Interviewer: Which surface does this antibody Fv cover on its target, a NIPSNAP domain-containing protein from Aquiluna?

Designer: A patch of helices, a strand and the loop between them, mixing acidic and hydrophobic side chains. All structures and binding effects here are computed, not measured.

Interviewer: Residues are numbered sequentially along each chain. The target is: MRTFQLRRYDIAEGKMPEFTAWLDQTLIPVRKQFGFQIEFRLIETKANRFIWCVSLPGDEAEFLKVQDAYAASAERAAAFESFPECIESSEIGFVEALDLSK

The starting design is: VH: EVQLVESGGGLVQPGGSLRLSCAASGFTLSDYAMHWVRQAPGKGLEWVASITRKGVKTYYADSVKGRFTISADTSKNTAYLQMNSLRAEDTAVYYCARDKYVGLYFGPPAYWGQGTLVTVSS VL: DIQMTQSPSSLSASVGDRVTITCRASQSNYSSFAWYQQKPGKAPKLLIYSGILLDSGVPSRFSGSRSGTDFTLTISSLQPEDFATYYCQQSSNTRMTFGQGTKVEIK

Here is the predicted structure of the unmutated complex.
């Protein structure tokens, strides 16, 4: 069983390249260190919106405990030292993955 | 040790102004989102304003928008609430609060000061 | 817009009772939902965050649970020091909202 979390960000005009570079080079390695799997990353170009999904093994309570350890970590805090400060709004929620292969 | 100490409250006439200060110690204030939350006598908690890390954005409750301004001075490790055009309904204890973790924008507010009383009365 | 409906507005209970306080949110946002305790003359104290996680130093008799947009704070065995007002809280991208509060009185 895996728990999936969809993350949707409105990015400041002109900041998408900086954001994606920071995310890929700096934050995603920290997420992977905590066991997060990156399911996909998408840019909704017309809305200047970044959409991505992360997952962890286990149920929602287990996800929240690992996410809390990640949120408290020195590694995450260090990654945010170079954050381009470009997220204008976010919408984050748990989602259910559908099995398209069956 | 994380500490927040509010100051600057007092008695003021309607239409007057006050500036509240929130002196932070034990952490770098600009790394966190900071909030002002108020509580009128005998009433519940009401969010007033927030400033995101590095001061990039500010947000206000509709009841104070245009009259109040949240800011921060990194050299003094202090957040401020400038309150103008005060009304009787602004009478409250004002708390400052810091988010739990670096990089969060809106909560949870985990560290709170003891509050400072603002009384708006003729 | 987040709308919060907290109930009950007050309750009286005896030491040892199980107490349940409910908060309904207009949106489900797991990461922004919290419970606070406030004693007279004191600042609010964070009890539960992310709907279910206990903050450091909070007694284990406190618990949070979630079902859809309904969030519940439970005190499994009420103690005299639990006399306080309790608030739920949720945030959107641009604003923060508290419930109206529930005053818990100890008989």
């Amino acid at each position: 069983m895996r728990t999936f979390q969809l993350r949707r960000y409105d990015i400041a005009e002109g900041k998408m390249p900086e954001f994606t570079a920071w995310l890929d080079q700096t934050l995603i390695p920290v997420r992977k260190q905590f066991g997060f799997q990156i399911e996909f990353r998408l840019i909704e170009t017309k809305a200047n919106r970044f959409i991505w999904c992360v997952s962890l093994p286990g149920d929602e309570a287990e996800f929240l405990k690992v996410q809390d350890a990640y949120a408290a970590s020195a590694e995450r805090a260090a990654a945010f030292e170079s954050f381009p400060e470009c997220i204008e709004s976010s919408e984050i929620g748990f989602v259910e993955a559908l099995d398209l292969s069956k | 040790e994380v500490q927040l100490v509010e100051s600057g409250g007092g008695l003021v006439q309607p239409g007057g102004s006050l500036r509240l200060s929130c002196a932070a110690s034990g952490f770098t204030l600009s790394d966190y989102a900071m909030h002002w939350v108020r509580q009128a006598p005998g009433k519940g908690l009401e969010w007033v304003a927030s400033i995101t890390r590095k001061g990039v954005k500010t947000y206000y409750a509709d009841s104070v928008k245009g009259r109040f301004t949240i800011s921060a001075d990194t050299s003094k490790n202090t957040a401020y609430l400038q309150m103008n055009s005060l009304r009787a309904e602004d009478t409250a204890v004002y708390y400052c609060a810091r988010d739990k973790y670096v990089g969060l924008y809106f909560g949870p507010p985990a560290y709170w000061g003891q509050g400072t009383l603002v009384t708006v009365s003729s | 817009d987040i709308q919060m409906t907290q109930s009950p507005s007050s309750l009286s209970a005896s030491v040892g009772d199980r107490v349940t306080i409910t908060c309904r949110a207009s949106q489900s946002n797991y990461s922004s939902f919290a419970w606070y305790q406030q004693k007279p003359g004191k600042a609010p104290k964070l009890l539960i965050y992310s709907g279910i996680l206990l903050d450091s130093g909070v007694p284990s008799r406190f618990s949070g649970s979630r079902s859809g947009t309904d969030f519940t704070l439970t005190i499994s065995s009420l103690q005299p020091e639990d006399f306080a007002t309790y608030y739920c809280q949720q945030s959107s991208n641009t604003r923060m909202t508290f419930g109206q509060g529930t005053k818990v009185e100890i008989k």

Light-chain Y30 rests on target I92, G93 and F94, and light-chain L53 on L64 and D68. Might Y30A+L53F be expected to bind more poorly?

Designer: Yes, far more poorly. A30 only grazes target L64, F53 lies against L64 and K65, and heavy-chain Y101 stops packing on D68. The lost ring or the added bulk could be responsible.

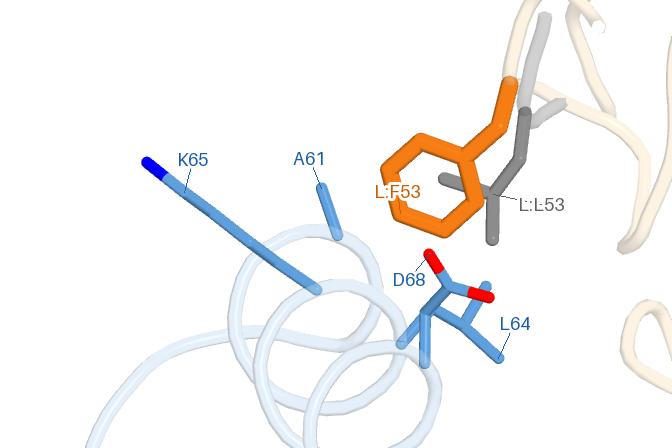
Light-chain L53F near target A61, L64, K65 and D68, with the old side chain gray, the new one orange and the target blue. Each close-up shows one of several predicted models, with close polar atoms joined by dashes; some don't hold up in repeat predictions, and the text doesn't count them.

Interviewer: Light-chain I52 covers target A61 and L64, next to light-chain L53. Is the predicted effect of I52S+L53T positive, negative or null?

Designer: Negative. The antibody shifts, leaving S52 without a steady partner and T53 on target A72. Heavy-chain contacts rearrange, and Y101 loses its hydrogen bond to target D68. Small polar residues probably cover this helix less well.

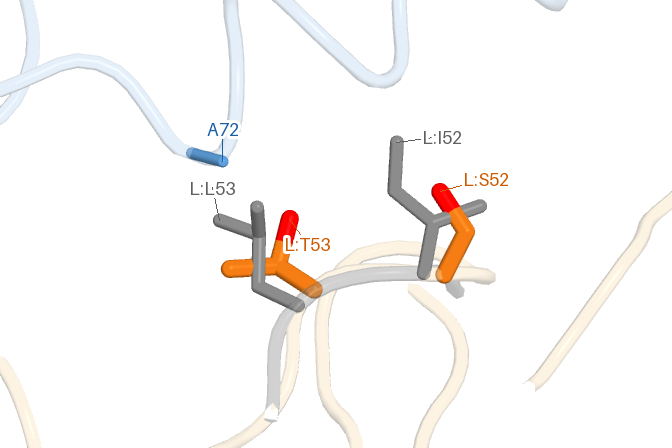
Light-chain I52S+L53T and target A72, with the old binder overlaid on the new pose.

Interviewer: Heavy-chain Y105 leans on target I87, while light-chain S92 has no steady contact. Say whether Y105F+S92Y hurts or helps predicted binding.

Designer: It helps, and becomes the baseline. F105 lies along target E88, S89 and S90, Y92 hydrogen-bonds to E91, and heavy-chain K57 gains a salt bridge to E88. Better coverage of the strand may explain it, though neither substitution can take sole credit.

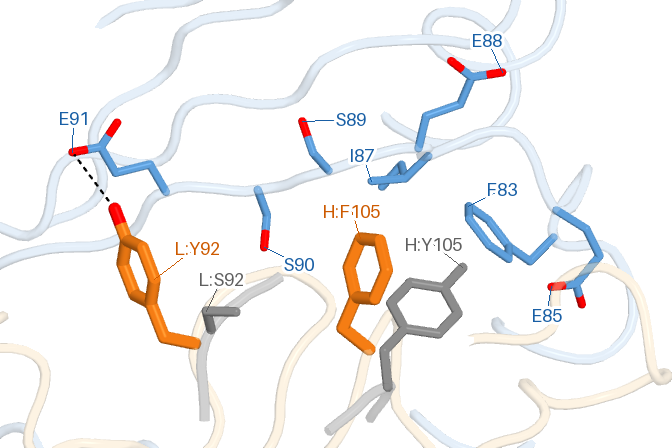
Heavy-chain Y105F and light-chain S92Y near target I87, E88, S89, S90 and E91.

Interviewer: Heavy-chain Y59 skims target E88, and light-chain Y49 both packs against and hydrogen-bonds to D68. Would you expect Y59K+Y49W to help engagement?

Designer: No, it should hinder it greatly. K59 finds no steady partner. W49 keeps the packing without the hydrogen bond, and heavy-chain L104 loses target F80, F83 and I87. The missing hydroxyl at 49 is a plausible cause, but K59 may contribute.

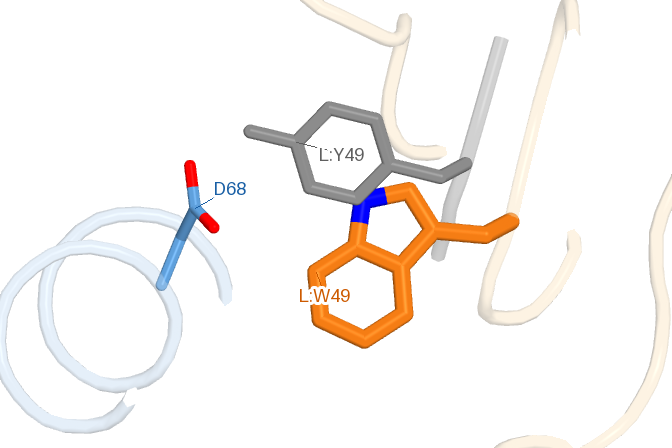
Light-chain Y49W beside target D68.

Interviewer: In this baseline, heavy-chain F105 lies along target E88 to S90, and light-chain Y30 meets E60, L64 and F94. Does F105H+Y30V reduce predicted affinity?

Designer: No, it seems steady, so the baseline stays. H105 has no consistent contact, and V30 only brushes the tyrosine's partners. Apparently neither ring's packing is essential.

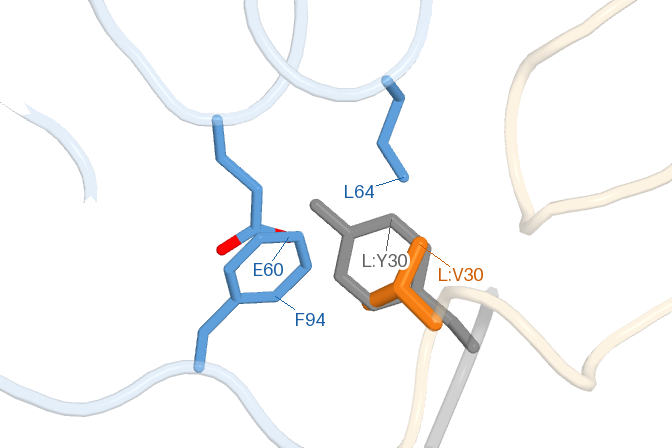
Light-chain Y30V with target E60, L64 and F94.

Interviewer: Heavy-chain L104 sits among target Y9, F80, F83 and I87, and light-chain Y92 bonds to E91. Might L104F+Y92G be expected to bind more poorly?

Designer: No, binding should be similar. F104 meets the same hydrophobic cluster, while G92 has no steady contact. Either the E91 bond matters little or the two substitutions offset each other.

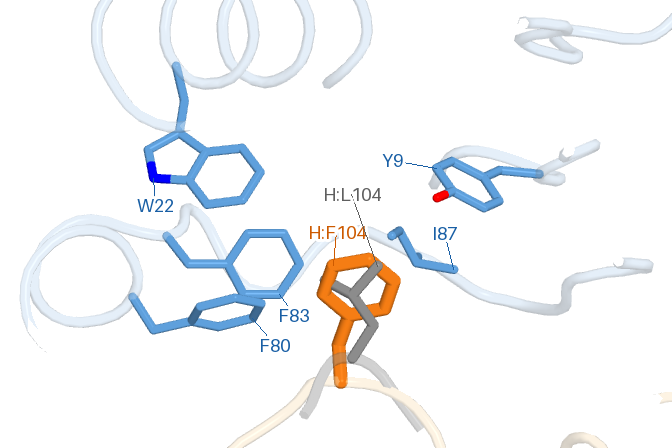
Heavy-chain L104F among target Y9, W22, F80, F83 and I87.

Interviewer: Now light-chain Y92R alone replaces that hydrogen-bonding tyrosine. Is its predicted effect positive, negative or null?

Designer: Essentially null. R92 forms a salt bridge with target E91, while light-chain Y30 loses F94. The charge pair may barely repay the cost of shedding water.

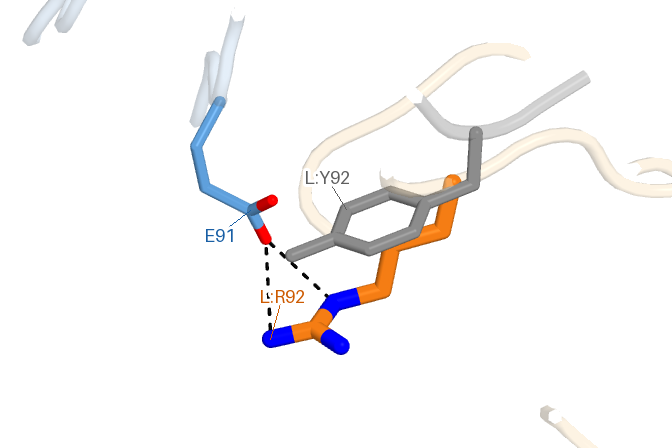
Light-chain Y92R beside target E91.

Interviewer: Heavy-chain Y101 hydrogen-bonds to target D68 and packs on D68, A71 and A72. Heavy-chain V102 touches F80 and bonds to R76 through its backbone. Say whether Y101W+V102Y hurts or helps in the predictions.

Designer: It hurts. Y102 keeps its predecessor's contacts and adds target A77, but W101 retains only A71. Losing the grip on D68 is my suspicion, although the pair doesn't isolate it.

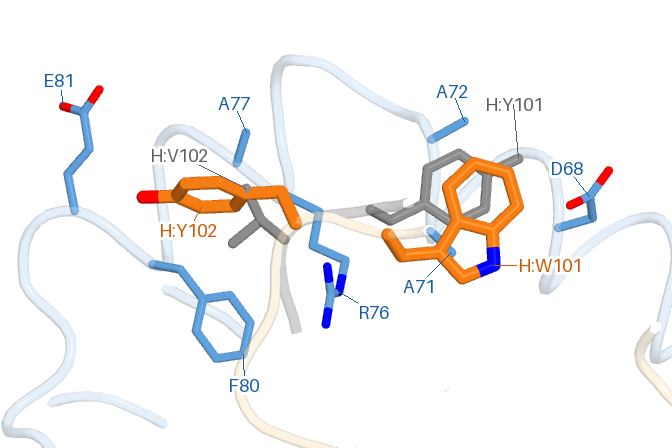
Heavy-chain Y101W+V102Y near target D68, A71, A72, R76, A77 and F80.

Interviewer: Heavy-chain L104 occupies the hydrophobic cluster, and light-chain L53 rests on target D68. Would you expect L104W+L53R to help engagement?

Designer: No, it should hinder it. W104 leaves target Y9 and F80 for E88 and S89, and bonds to the I87 backbone. R53 forms a salt bridge with D68, but heavy-chain Y101 stops packing there. Tryptophan may be too large, or arginine may disturb Y101.

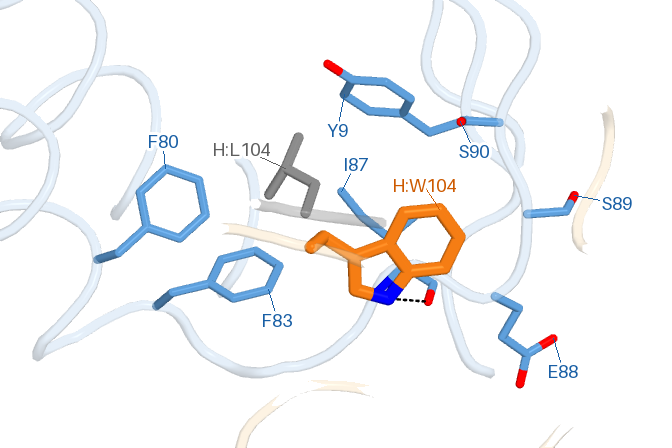
Heavy-chain L104W with target Y9, F80, F83 and I87 to S90.

Interviewer: Heavy-chain Y101 holds target D68, and light-chain Y92 holds E91. Does Y101R+Y92H reduce predicted affinity?

Designer: Yes, sharply. The antibody moves, R101 pairs with target E85 instead, and H92 just grazes I92. Heavy-chain R53 loses its packing on target F80, and K54 and V56 lose theirs on E85. Since position 92 tolerates other replacements, I suspect R101.

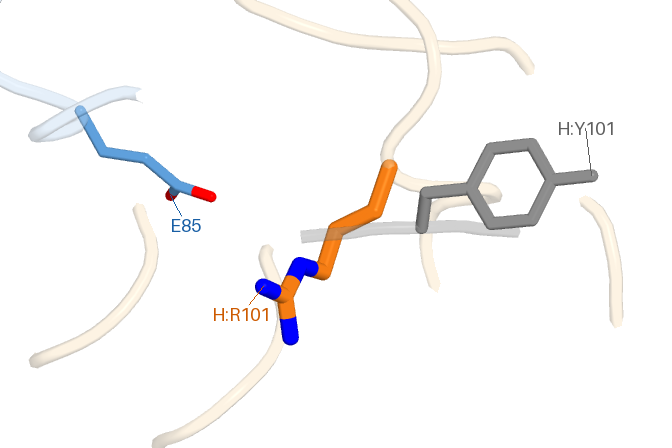
Heavy-chain Y101R and target E85, with the old binder overlaid on the new pose.

Interviewer: Heavy-chain Y101L alone replaces the ring lying over target D68, A71 and A72. Might that variant be expected to bind more poorly?

Designer: Yes, much more poorly. L101 only skims target A71 and R76, and heavy-chain contacts with F80, F83 and E85 drop away. Tyrosine probably supplies both a flat face for the alanines and a hydroxyl for D68, which none of its three replacements reproduces.

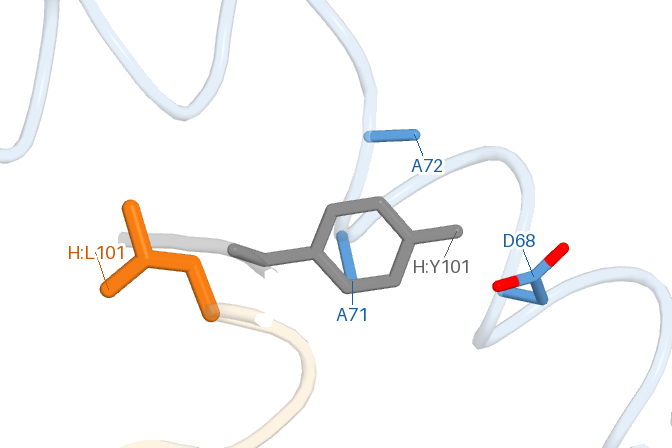
Heavy-chain Y101L near target D68, A71 and A72.

Interviewer: Light-chain L53 packs against target D68. Is the predicted effect of L53N positive, negative or null?

Designer: Strongly negative. N53 makes only glancing contact with target L64, K65 and D68. Heavy-chain Y101 loses its D68 packing, and K57 its salt bridge to E88. That same Y101 packing disappears in the F53 and R53 variants, so leucine's shape and nonpolar surface may support it.

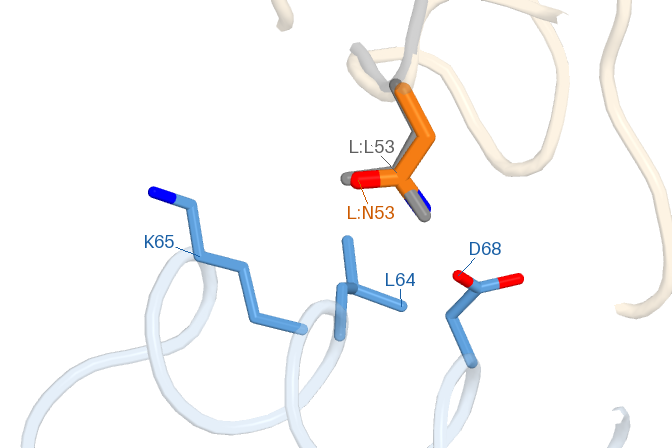
Light-chain L53N near target L64, K65 and D68.

Interviewer: Heavy-chain K57 has that salt bridge to target E88, and light-chain S31 brushes Q67. Say whether K57Y+S31Y hurts or helps predicted binding.

Designer: It helps, and both are carried forward. Y57 lies against target I87 and E88, Y31 grazes Q5, and light-chain T94 gains contact with S89. A broad ring may suit that spot better than a flexible charge, but the credit can't be divided.

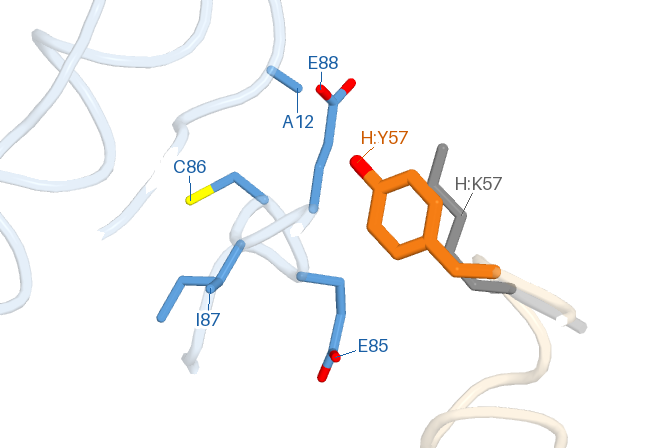
Heavy-chain K57Y near target E85, C86, I87 and E88.

Interviewer: Light-chain N29 has no steady target contact. Would you expect N29I to help engagement?

Designer: Yes, it should, and it joins the baseline. I29 has no steady contact either, yet heavy-chain L104 picks up target Y9 and W22, and F105 picks up E88. Its own contacts don't explain the gain; perhaps it settles its loop.

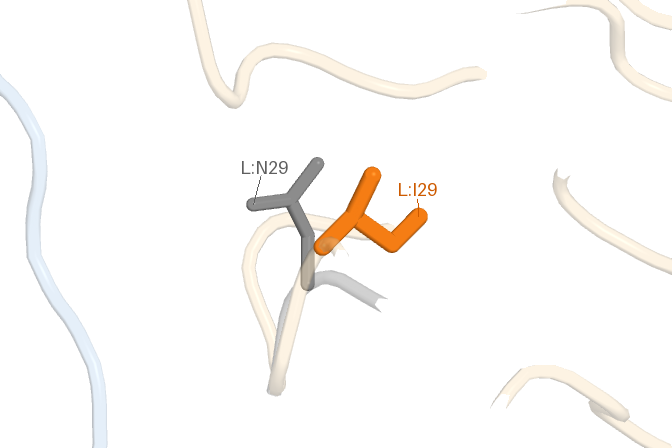
Light-chain N29I, with no target residue close enough to draw.

Interviewer: Light-chain Y31 now packs on target E60, L64 and F94 and hydrogen-bonds to E60. Does Y31F reduce predicted affinity?

Designer: No, it seems steady, and tyrosine stays. F31 keeps the packing without the hydrogen bond, while light-chain Y92 gains a bond to target R8. The hydroxyl at 31 looks dispensable.

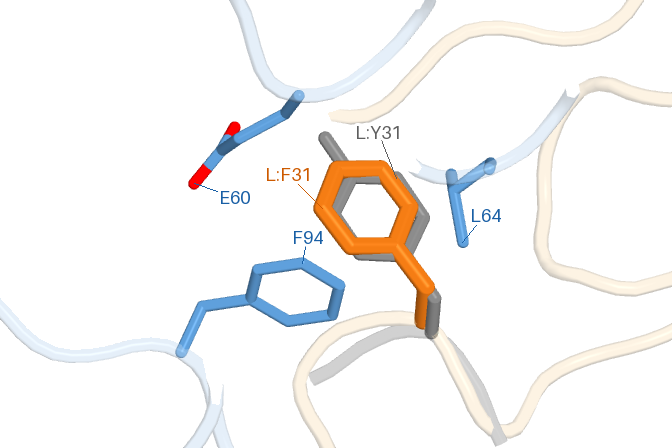
Light-chain Y31F with target E60, L64 and F94.

Interviewer: Which design comes out best overall?

Designer: The one with heavy-chain K57Y+Y105F and light-chain N29I+S31Y+S92Y. It is predicted to bind far better than the start, with a confidently modelled interface.

Its sequence is: VH: EVQLVESGGGLVQPGGSLRLSCAASGFTLSDYAMHWVRQAPGKGLEWVASITRKGVYTYYADSVKGRFTISADTSKNTAYLQMNSLRAEDTAVYYCARDKYVGLFFGPPAYWGQGTLVTVSS VL: DIQMTQSPSSLSASVGDRVTITCRASQSIYYSFAWYQQKPGKAPKLLIYSGILLDSGVPSRFSGSRSGTDFTLTISSLQPEDFATYYCQQSYNTRMTFGQGTKVEIK

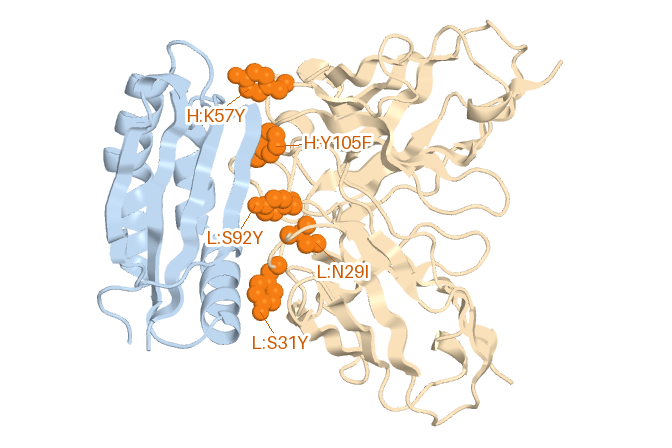
The final complex, with the target pale blue, the binder pale orange and side chains that differ from the start as orange spheres.

Interviewer: What does this target want from a binder?

Designer: The predictions favor tyrosine at heavy-chain 101 and leucine at light-chain 53, both meeting target D68. Light-chain Y49 and I52 on the same helix look worth keeping, though the evidence comes from paired substitutions. The cluster around target F80, F83 and I87 accepts leucine or phenylalanine at heavy-chain 104. Heavy-chain R53 and light-chain R66, never varied, form salt bridges with target E85 and E60.

The favored design also has rings at heavy-chain 57 and light-chain 31, and isoleucine at light-chain 29. Heavy-chain 105 and light-chain 30 and 92 appear more forgiving. Avoid disturbing the residues around target D68, and be wary of tryptophan at heavy-chain 101 and 104 or light-chain 49. Despite the acidic surface, no variant that introduces lysine or arginine improves predicted binding.